The target was a putative bacterial toxin-antitoxin system toxin component of the PIN family.

Target sequence: MIKIILDSNVIISGIVFGGKPRELLSHIVEGRLTLYLSKFIVDEILEILKRKFKYTQPMLFAVETELLSISVIIEPDNEINYIADDEDDNKILECAVSGGCDYIISGDHHLLSIAKYESIEIKSVSDFLDTI

Starting nanobody binder, numbered sequentially along the chain: QVQLVEYGGGSVQAGGYLRLSCVASGSTSSIGVMGWYRQAPGKERELVASIGRNGATLYADSVKGRFTISRDNAKNTVYLQMNSLKPEDTAVYYCAAPLLLSGNWDYWGQGTQVTVSS

Folding the sequences together gives this model.
Amino acid sequence: MIKIILDSNVIISGIVFGGKPRELLSHIVEGRLTLYLSKFIVDEILEILKRKFKYTQPMLFAVETELLSISVIIEPDNEINYIADDEDDNKILECAVSGGCDYIISGDHHLLSIAKYESIEIKSVSDFLDTI
Amino acid sequence: QVQLVEYGGGSVQAGGYLRLSCVASGSTSSIGVMGWYRQAPGKERELVASIGRNGATLYADSVKGRFTISRDNAKNTVYLQMNSLKPEDTAVYYCAAPLLLSGNWDYWGQGTQVTVSS
């Protein structure tokens, strides 16, 4: 089973806008991919949905509960400071390393420019969907 | 497609109790959260309680301590135990569910009337 991390914006795009990010989420919901998340990533998703997209408490509750039901929640025990001036992207790396993930899926140029971190490949949504 | 059907509505004296149920059918694997809304005459529909597949719950302040939501995942059924009922609980009660990770309450039942007389 392929183990992946999605950055917060990929998940938010799938929830709010649809498109290829929604297609990727459907693979996870159907059990074809294993999604790893940390509390940091979940909290970031909820904060953005509340602040930017004005989600109400009932819908934030639904999103949080559903994310927890379809993912493996891990708490990294080691800090990574690989990406200068981007603590949030380093948190994605920490989660991926701690979970032993195969891929990080992101639209963020900081993460994408790395291309590979240890054995973890970093791909855009489009490039990853072409792989599977 | 998901269908939601409510049961258990009726009339009761203040201080009484009722138990509502909501049975989901169809493609229920796409349902992670189920909830109860109510709408009193002349008022907006409001959330009463909701429950996730993992058993996490959310209640409106007006019903905390009096209402209990629960679910039986094997039967695709959600229950609302309504204790210490008050006339202001009089409303049509709707079962609702969002499609998994959809960001909207996509599915609604037809509603069941609850009437609490003083």
């Amino acid at each position: 089973m392929i183990k992946i991390i999605l950055d917060s914006n990929v998940i938010i795009s799938g929830i709010v806008f649809g498109g290829k990010p929604r297609e990727l989420l459907s693979h996870i919901v159907e059990g074809r991919l294993t999604l790893y998340l940390s509390k940091f990533i979940v909290d970031e998703i909820l904060e953005i949905l509340k602040r930017k997209f004005k989600y109400t408490q009932p819908m934030l509750f639904a999103v949080e509960t559903e994310l927890l039901s379809i993912s493996v929640i891990i708490e990294p025990d080691n800090e990574i400071n690989y990406i200068a001036d981007d603590e949030d992207d380093n948190k994605i790396l920490e989660c991926a390393v701690s979970g032993g993930c195969d891929y990080i899926i992101s639209g963020d140029h900081h993460l994408l420019s790395i291309a590979k971190y240890e054995s973890i490949e970093i791909k855009s949504v489009s490039d990853f969907l072409d792989t599977i | 497609q998901v269908q939601l059907v409510e049961y258990g509505g009726g009339s009761v004296q203040a201080g009484g109790y009722l138990r509502l149920s909501c049975v989901a059918s169809g493609s229920t694997s796409s349902i992670g959260v189920m909830g109860w809304y109510r709408q009193a005459p002349g008022k907006e529909r409001e959330l009463v309680a909701s429950i996730g597949r993992n058993g996490a719950t959310l209640y409106a302040d007006s019903v905390k301590g009096r209402f209990t939501i629960s679910r039986d995942n094997a039967k695709n059924t959600v229950y609302l135990q309504m204790n210490s009922l008050k006339p202001e609980d009089t409303a049509v009660y709707y079962c609702a569910a969002p499609l998994l990770l959809s960001g909207n309450w996509d599915y609604w039942g037809q509603g069941t009337q609850v009437t609490v007389s003083s």

All structures and binding effects described here were computed, and none were measured.

The substitution L100T was predicted to have essentially no effect on binding. In the starting design, L100 of the binder's CDR3 lay against target V29 and E66. The smaller, more polar threonine kept only the V29 contact, while binder S50 gained packing with target T65 and binder L101 with target V29. These gains may have offset the loss. The starting design remained the template, the best design so far and the basis for the next variant.

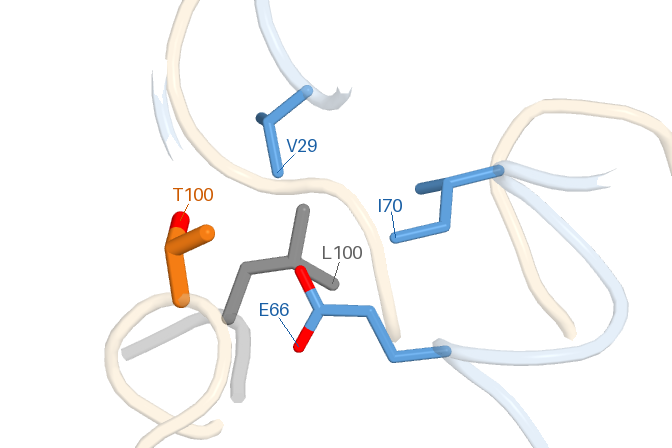
L100T near target V29, E66 and I70, with the old side chain in gray, the new one in orange and target residues in blue. These views use one predicted model apiece and draw its polar contacts as dashes; the text goes by what most predictions agree on, which may be fewer bonds.

For the variant combining V33W, L100I and S102M, the modelled interface bound far worse. V33, in CDR1, had nestled against target F61, A62, T65 and E66, and CDR3 residue S102 had only brushed target I15 and R22. Tryptophan may have been too large for the space around V33, but the variant had no reliable pose in which to check this, and all three substitutions were discarded.

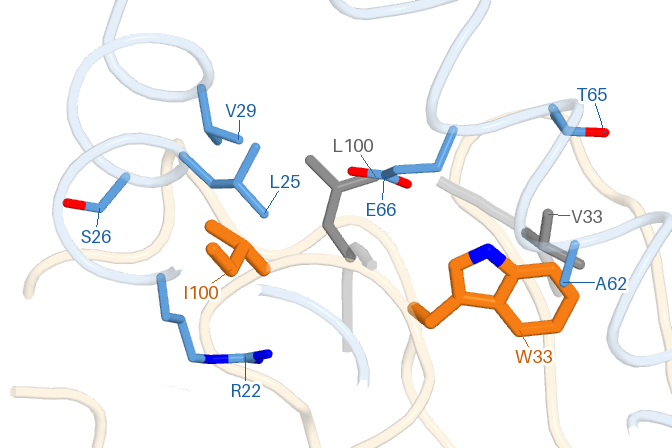
L100I and V33W, with target residues including V29, A62, T65 and E66.

With L58Y, L101Q and S102Q, the binder was expected to bind much less tightly. L58, in CDR2, had rested on target Q57 and F61, while L101 had packed against target E66 and formed a backbone hydrogen bond to it. No dependable pose emerged. Making both leucines more polar may have cost hydrophobic packing, although the effects could not be separated.

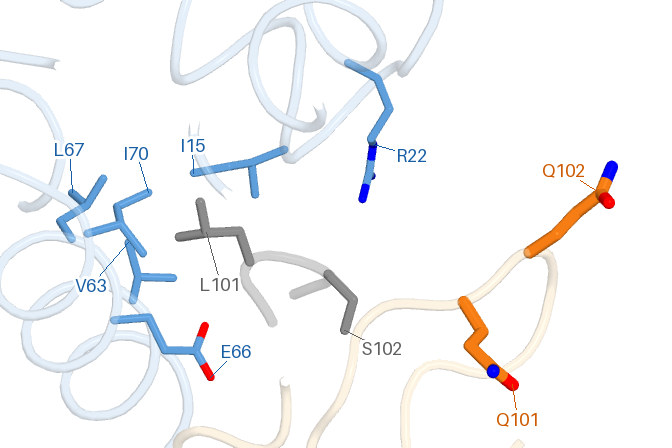
L101Q and S102Q laid onto the template's pose, near target I15, R22, E66 and I70.

Together, A56V, T57G and S102G seemed to diminish predicted affinity. In CDR2, A56 had packed on target F61 and T57 had grazed the same residue. The new contacts were uncertain. Valine added bulk beside the aromatic ring, and the two glycines could have made their loops more flexible and costlier to order on binding.

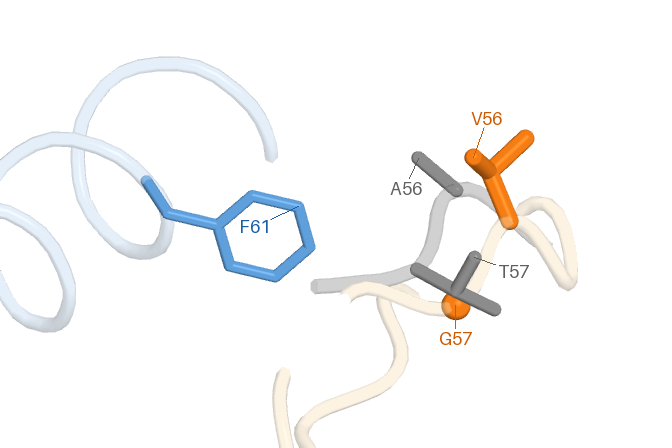
A56V and T57G laid onto the template's pose, beside target F61.

In the variant carrying V33E, S50Y and L101Q, the binder's computed hold on the target was far weaker, and its position was poorly defined. Glutamate put a negative charge where V33 had touched both the hydrophobic F61 and the acidic E66 of the target. Tyrosine replaced a small CDR2 serine that already reached target F61, and L101 again became polar. Charge repulsion, crowding and lost packing were all plausible causes.

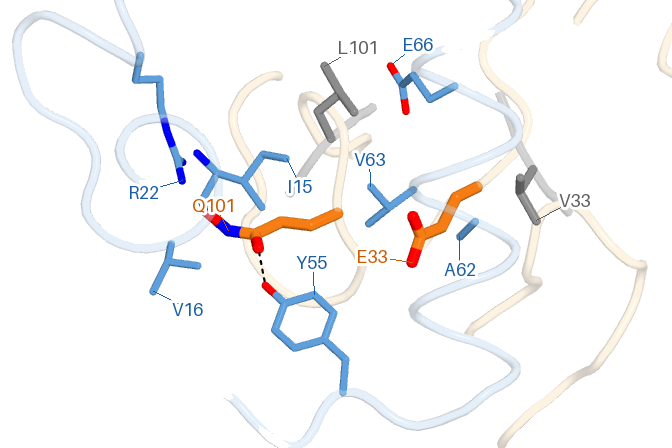
L101Q and V33E, with target residues including I15, R22, A62 and E66.

The combination of S50A, L58F and L99N was predicted to weaken binding. Binder S50 and L58 had both contacted target F61, whereas L99, in CDR3, had no consistent contact with the target. The substitutions removed a hydroxyl, enlarged a hydrophobic side chain and made a loop residue polar. Without a trustworthy pose, the contacts could not show which mattered.

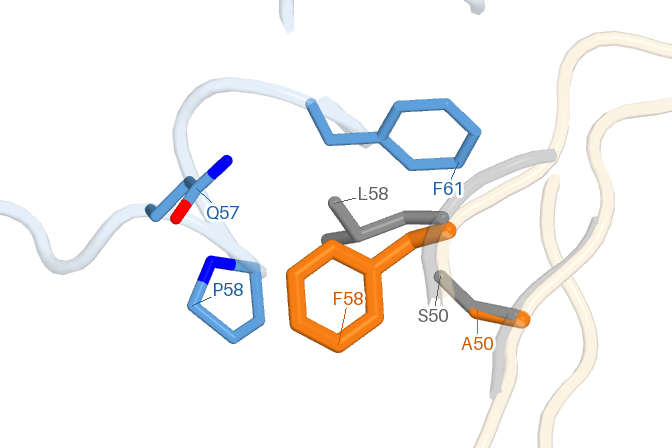
L58F and S50A laid onto the template's pose, near target Q57, P58 and F61.

For the S50W, G52A and P98L variant, the predicted interface bound worse. Binder S50 had lain against target F61, G52 of CDR2 had skimmed target F61 and T65, and P98 of CDR3 had packed on target A62. Each replacement was larger, so crowding against this helix was a reasonable suspicion, as was the loss of proline's restraint on CDR3. The variant could not be placed with confidence.

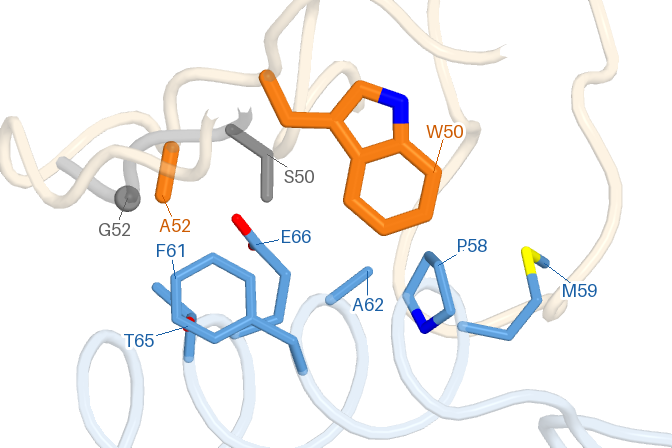
S50W and G52A, with target residues including F61, A62, T65 and E66.

With G52A, T57S and L101F, the binder was expected to bind far less tightly. The first two substitutions altered CDR2 residues at the fringe of target F61, and the third put an aromatic ring in place of the leucine beside target E66. No convincing pose was found, so the loss could not be assigned to any one of them. The starting design was still the template.

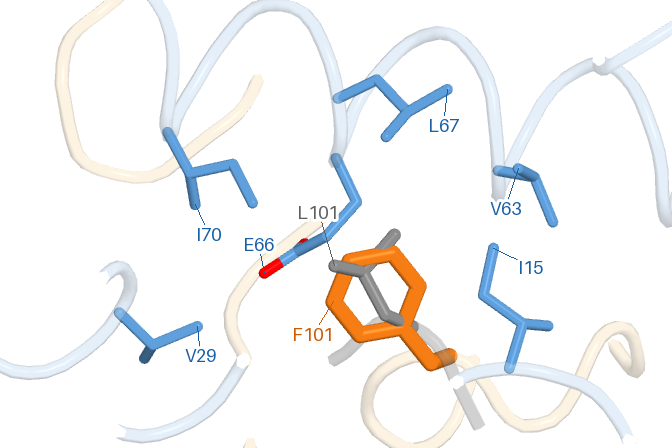
L101F among target I15, V29, V63, E66, L67 and I70.

The substitutions L101F, S102T and N104I, all in CDR3, seemed to enhance predicted affinity greatly. Where leucine had packed only on target E66, phenylalanine also reached target L25, V29 and I70, and it kept the backbone hydrogen bond to E66. These aliphatic side chains offered a surface well suited to a broad, nonpolar ring. T102 formed a backbone hydrogen bond to target Y55, a loop residue, in place of serine's glancing contacts with target I15 and R22. I104, like the asparagine before it, hardly met target M59.

The new packing and hydrogen bond probably contributed, but no substitution was tested alone. Because L101F had also appeared in the preceding variant, its effect evidently depended on the changes accompanying it. All three substitutions were carried forward in the new template.

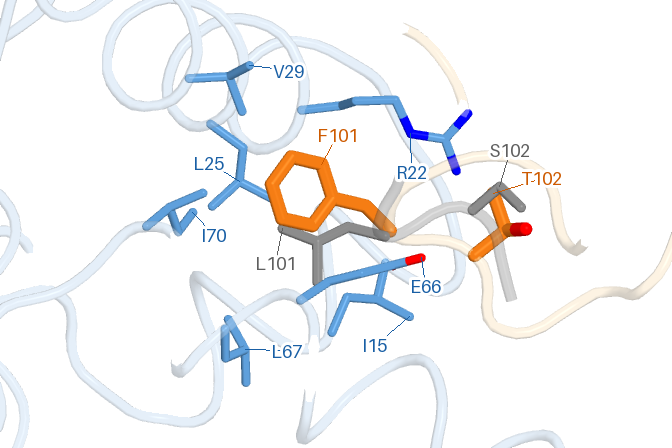
L101F and S102T, with target residues including R22, L25, V29, E66 and I70.

In the G32L, F101R and I104R variant, the binder's predicted hold was much weaker. G32, in CDR1, had been in marginal contact with target E66, as had I104 with target M59. Although arginine can pair with glutamate, F101R brought a charge to the hydrophobic patch formed by target L25, V29 and I70, near the target's own R22. That mismatch was a likely contributor, but no reliable pose was available to confirm it.

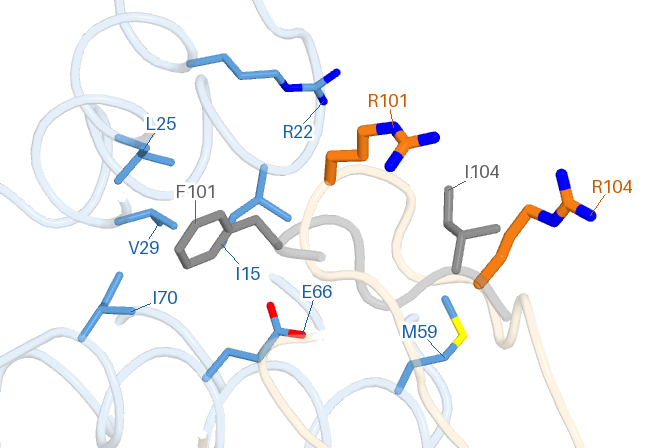
F101R and I104R, with target residues including R22, L25, V29, M59 and E66.

G32S had no appreciable effect on computed binding. Serine made only light contact with target E66 and S69, yet the binder shifted. Its framework residue L47 gained packing on target F61, and its S50 both packed against and hydrogen-bonded to target T65. Meanwhile, binder V33 lost target F61 and A62, and binder A56 lost target F61. The exchange appeared to be roughly even, and the template kept its glycine.

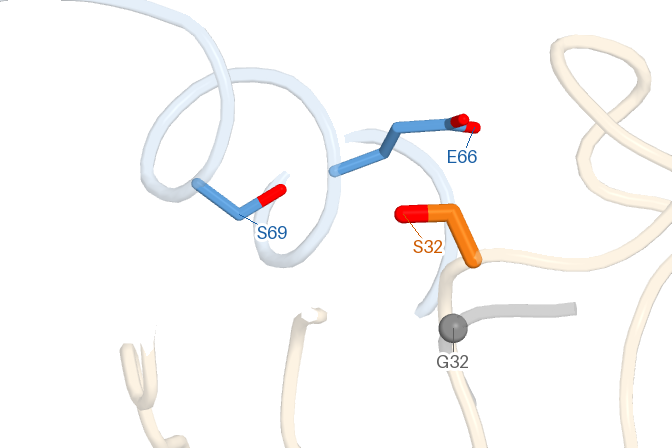
G32S beside target E66 and S69.

For the I51G variant, the modelled interface bound worse. This CDR2 isoleucine had scarcely touched target F61, and the glycine scarcely touched target S69, so direct contacts explained little. In nanobodies this side chain usually points into the fold, and removing it may have loosened the support for CDR2.

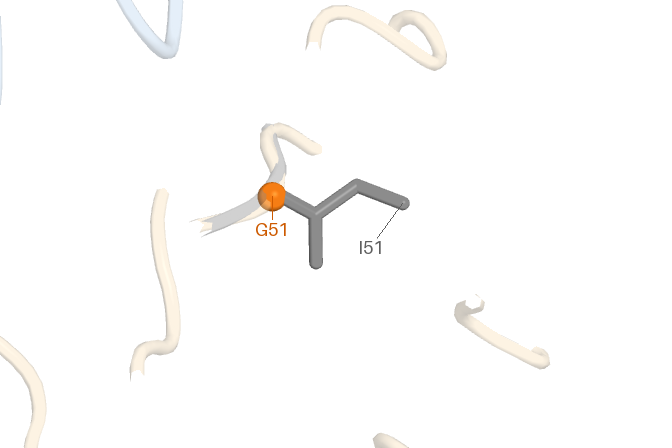
I51G, with the template laid onto the variant's pose and no target residue close enough to be drawn.

With G52P, the binder was expected to bind much less tightly. The glycine had sat at the edge of target F61 and T65, and the proline variant had no well-defined pose. Proline adds bulk, restricts the backbone and lacks an amide hydrogen. Both earlier variants containing G52A had also fared poorly, consistent with a need for glycine's small size or flexibility, although they carried other substitutions.

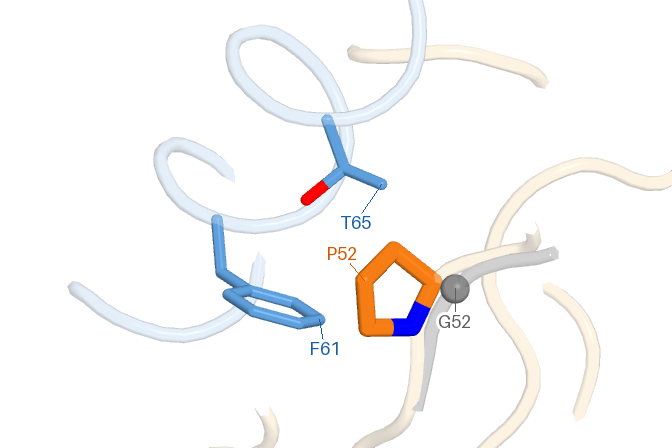
G52P laid onto the template's pose, beside target F61 and T65.

V33S, L100F and F101H together seemed to diminish predicted affinity sharply. In the template, V33 packed on target F61, A62 and T65, L100 on target E66, and F101 on the patch around target L25 and V29. Serine offered less nonpolar surface than valine, phenylalanine needed more room than leucine, and histidine was a smaller, more polar ring than phenylalanine. Any of these could have hurt, and the resulting pose was too uncertain to tell.

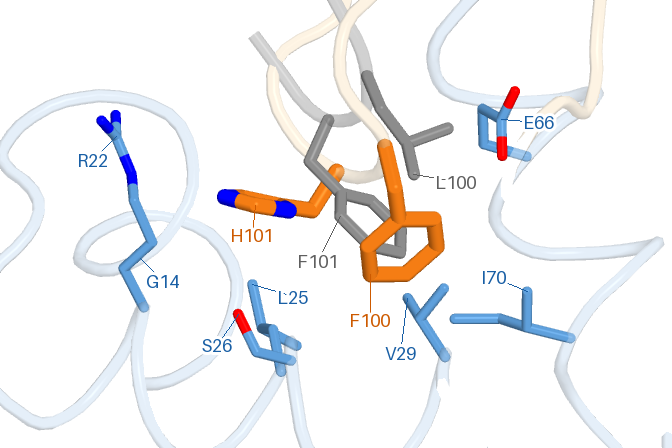
F101H and L100F, with target residues including R22, L25, S26, V29 and E66.

In the G103I variant, the binder's modelled hold on the target was far weaker. This CDR3 glycine had lain just within reach of target Y55, M59, A62 and V63. Such mostly nonpolar neighbours might appear to suit isoleucine, but the variant gave no credible pose. There was probably too little room for a branched side chain, or the loop needed a backbone conformation that favors glycine.

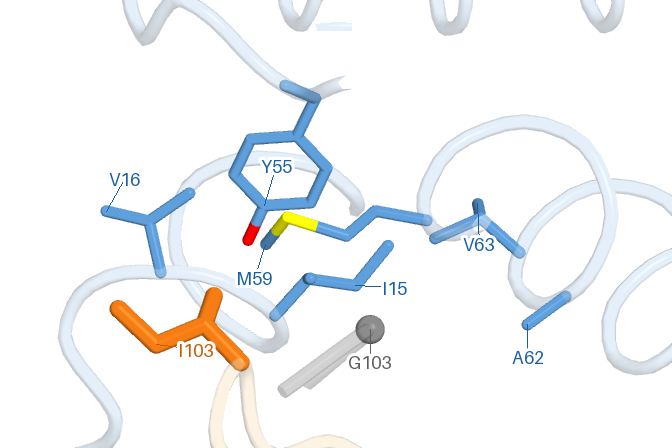
G103I among target I15, V16, Y55, M59, A62 and V63.

T57A was predicted to improve binding. Threonine had only grazed target F61, and alanine had no lasting contact with the target, so the benefit was presumably indirect. The binder shifted, bringing its L47 against target F61 and its S50 against target T65, with which S50 also formed a hydrogen bond. Binder V33 gave up target F61 and A62, and binder A56 left target F61. G32S had produced the same exchange without a gain, so these contacts alone did not explain the improvement. T57A was retained in the new template.

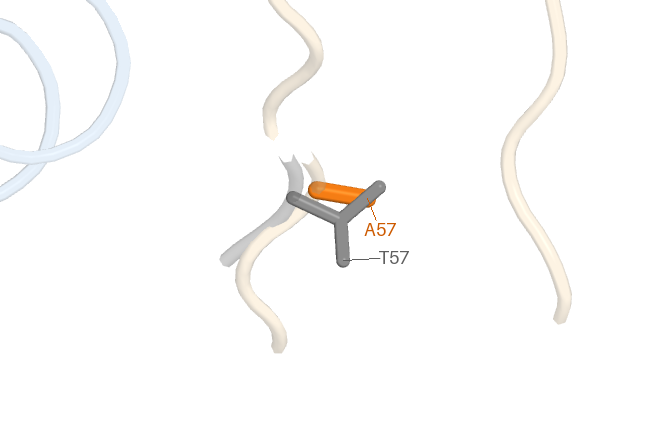
T57A, with the previous template laid onto the variant's pose and no target residue close enough to be drawn.

For the variant with I51M, L58D and Y59H, all in CDR2, the computed interface bound far worse. L58 had by now settled against target F61, E64 and T65, while I51 and Y59 made only slight contact with target T65 and F61, respectively. Aspartate would have removed nonpolar packing and placed a negative charge near target E64. This was a plausible cause, but the pose was unreliable and the substitution was not tested alone.

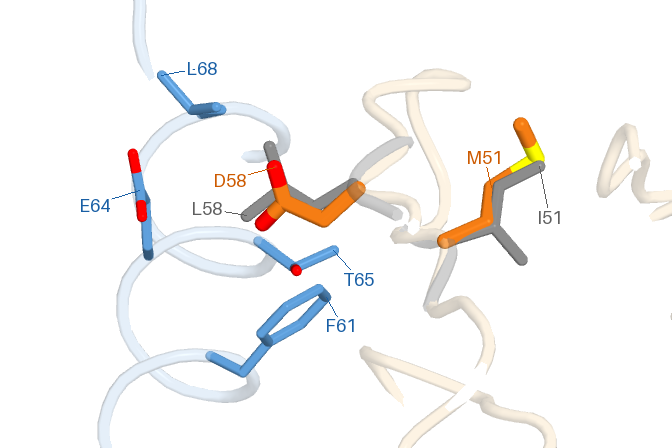
L58D and I51M laid onto the template's pose, near target F61, E64, T65 and L68.

The best design overall therefore carried T57A, L101F, S102T and N104I. It was predicted to bind far better than the starting design, with a confidently modelled interface.

Final sequence: QVQLVEYGGGSVQAGGYLRLSCVASGSTSSIGVMGWYRQAPGKERELVASIGRNGAALYADSVKGRFTISRDNAKNTVYLQMNSLKPEDTAVYYCAAPLLFTGIWDYWGQGTQVTVSS

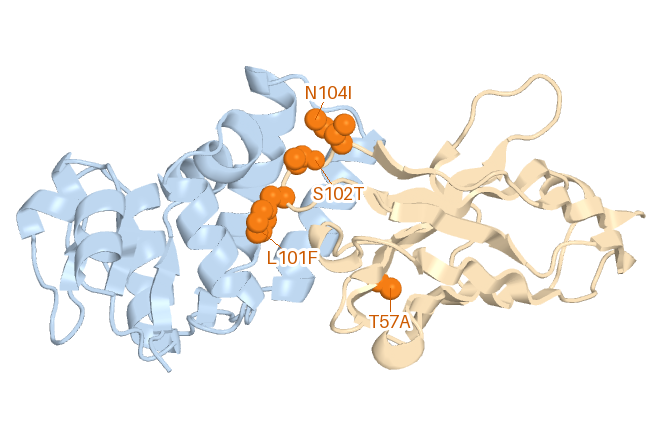
The whole final complex, with the target in pale blue, the binder in pale orange and the side chains that differ from the start as orange spheres.

Against this largely helical site, the predictions favored a large, nonpolar ring at binder position 101, in the company of T102 and I104. In the final model, F101 packed on target R22, L25, S26 and V29 and kept its backbone hydrogen bond to target E66, while T102 made another to target Y55. Elsewhere in CDR3, P98 rested on target A62, and W105 packed on target P58 and A62 and hydrogen-bonded to the P58 backbone.

Along the helix bearing F61, the predictions favored keeping moderately sized hydrophobic side chains: binder V33 against target T65 and E66, L47 against target P58 and F61, and L58 against target F61, E64 and T65. Small or polar residues completed the fit. Binder S50 packed on target F61 and hydrogen-bonded to target T65, N54 hydrogen-bonded to the backbone of target S69, and A56 lay against target L68 and S69. Alanine was preferred to threonine at binder position 57, although it made no steady contact.

The clearest changes to avoid, each tested alone, were proline at binder G52, isoleucine at G103 and removal of the I51 side chain, even though all three residues made little contact with the target. With less certainty, because the substitutions came in combinations, the predictions also disfavored polar or charged residues at binder position 101, aromatic bulk at 33, 50 and 58, and acidic residues facing target E64 or E66.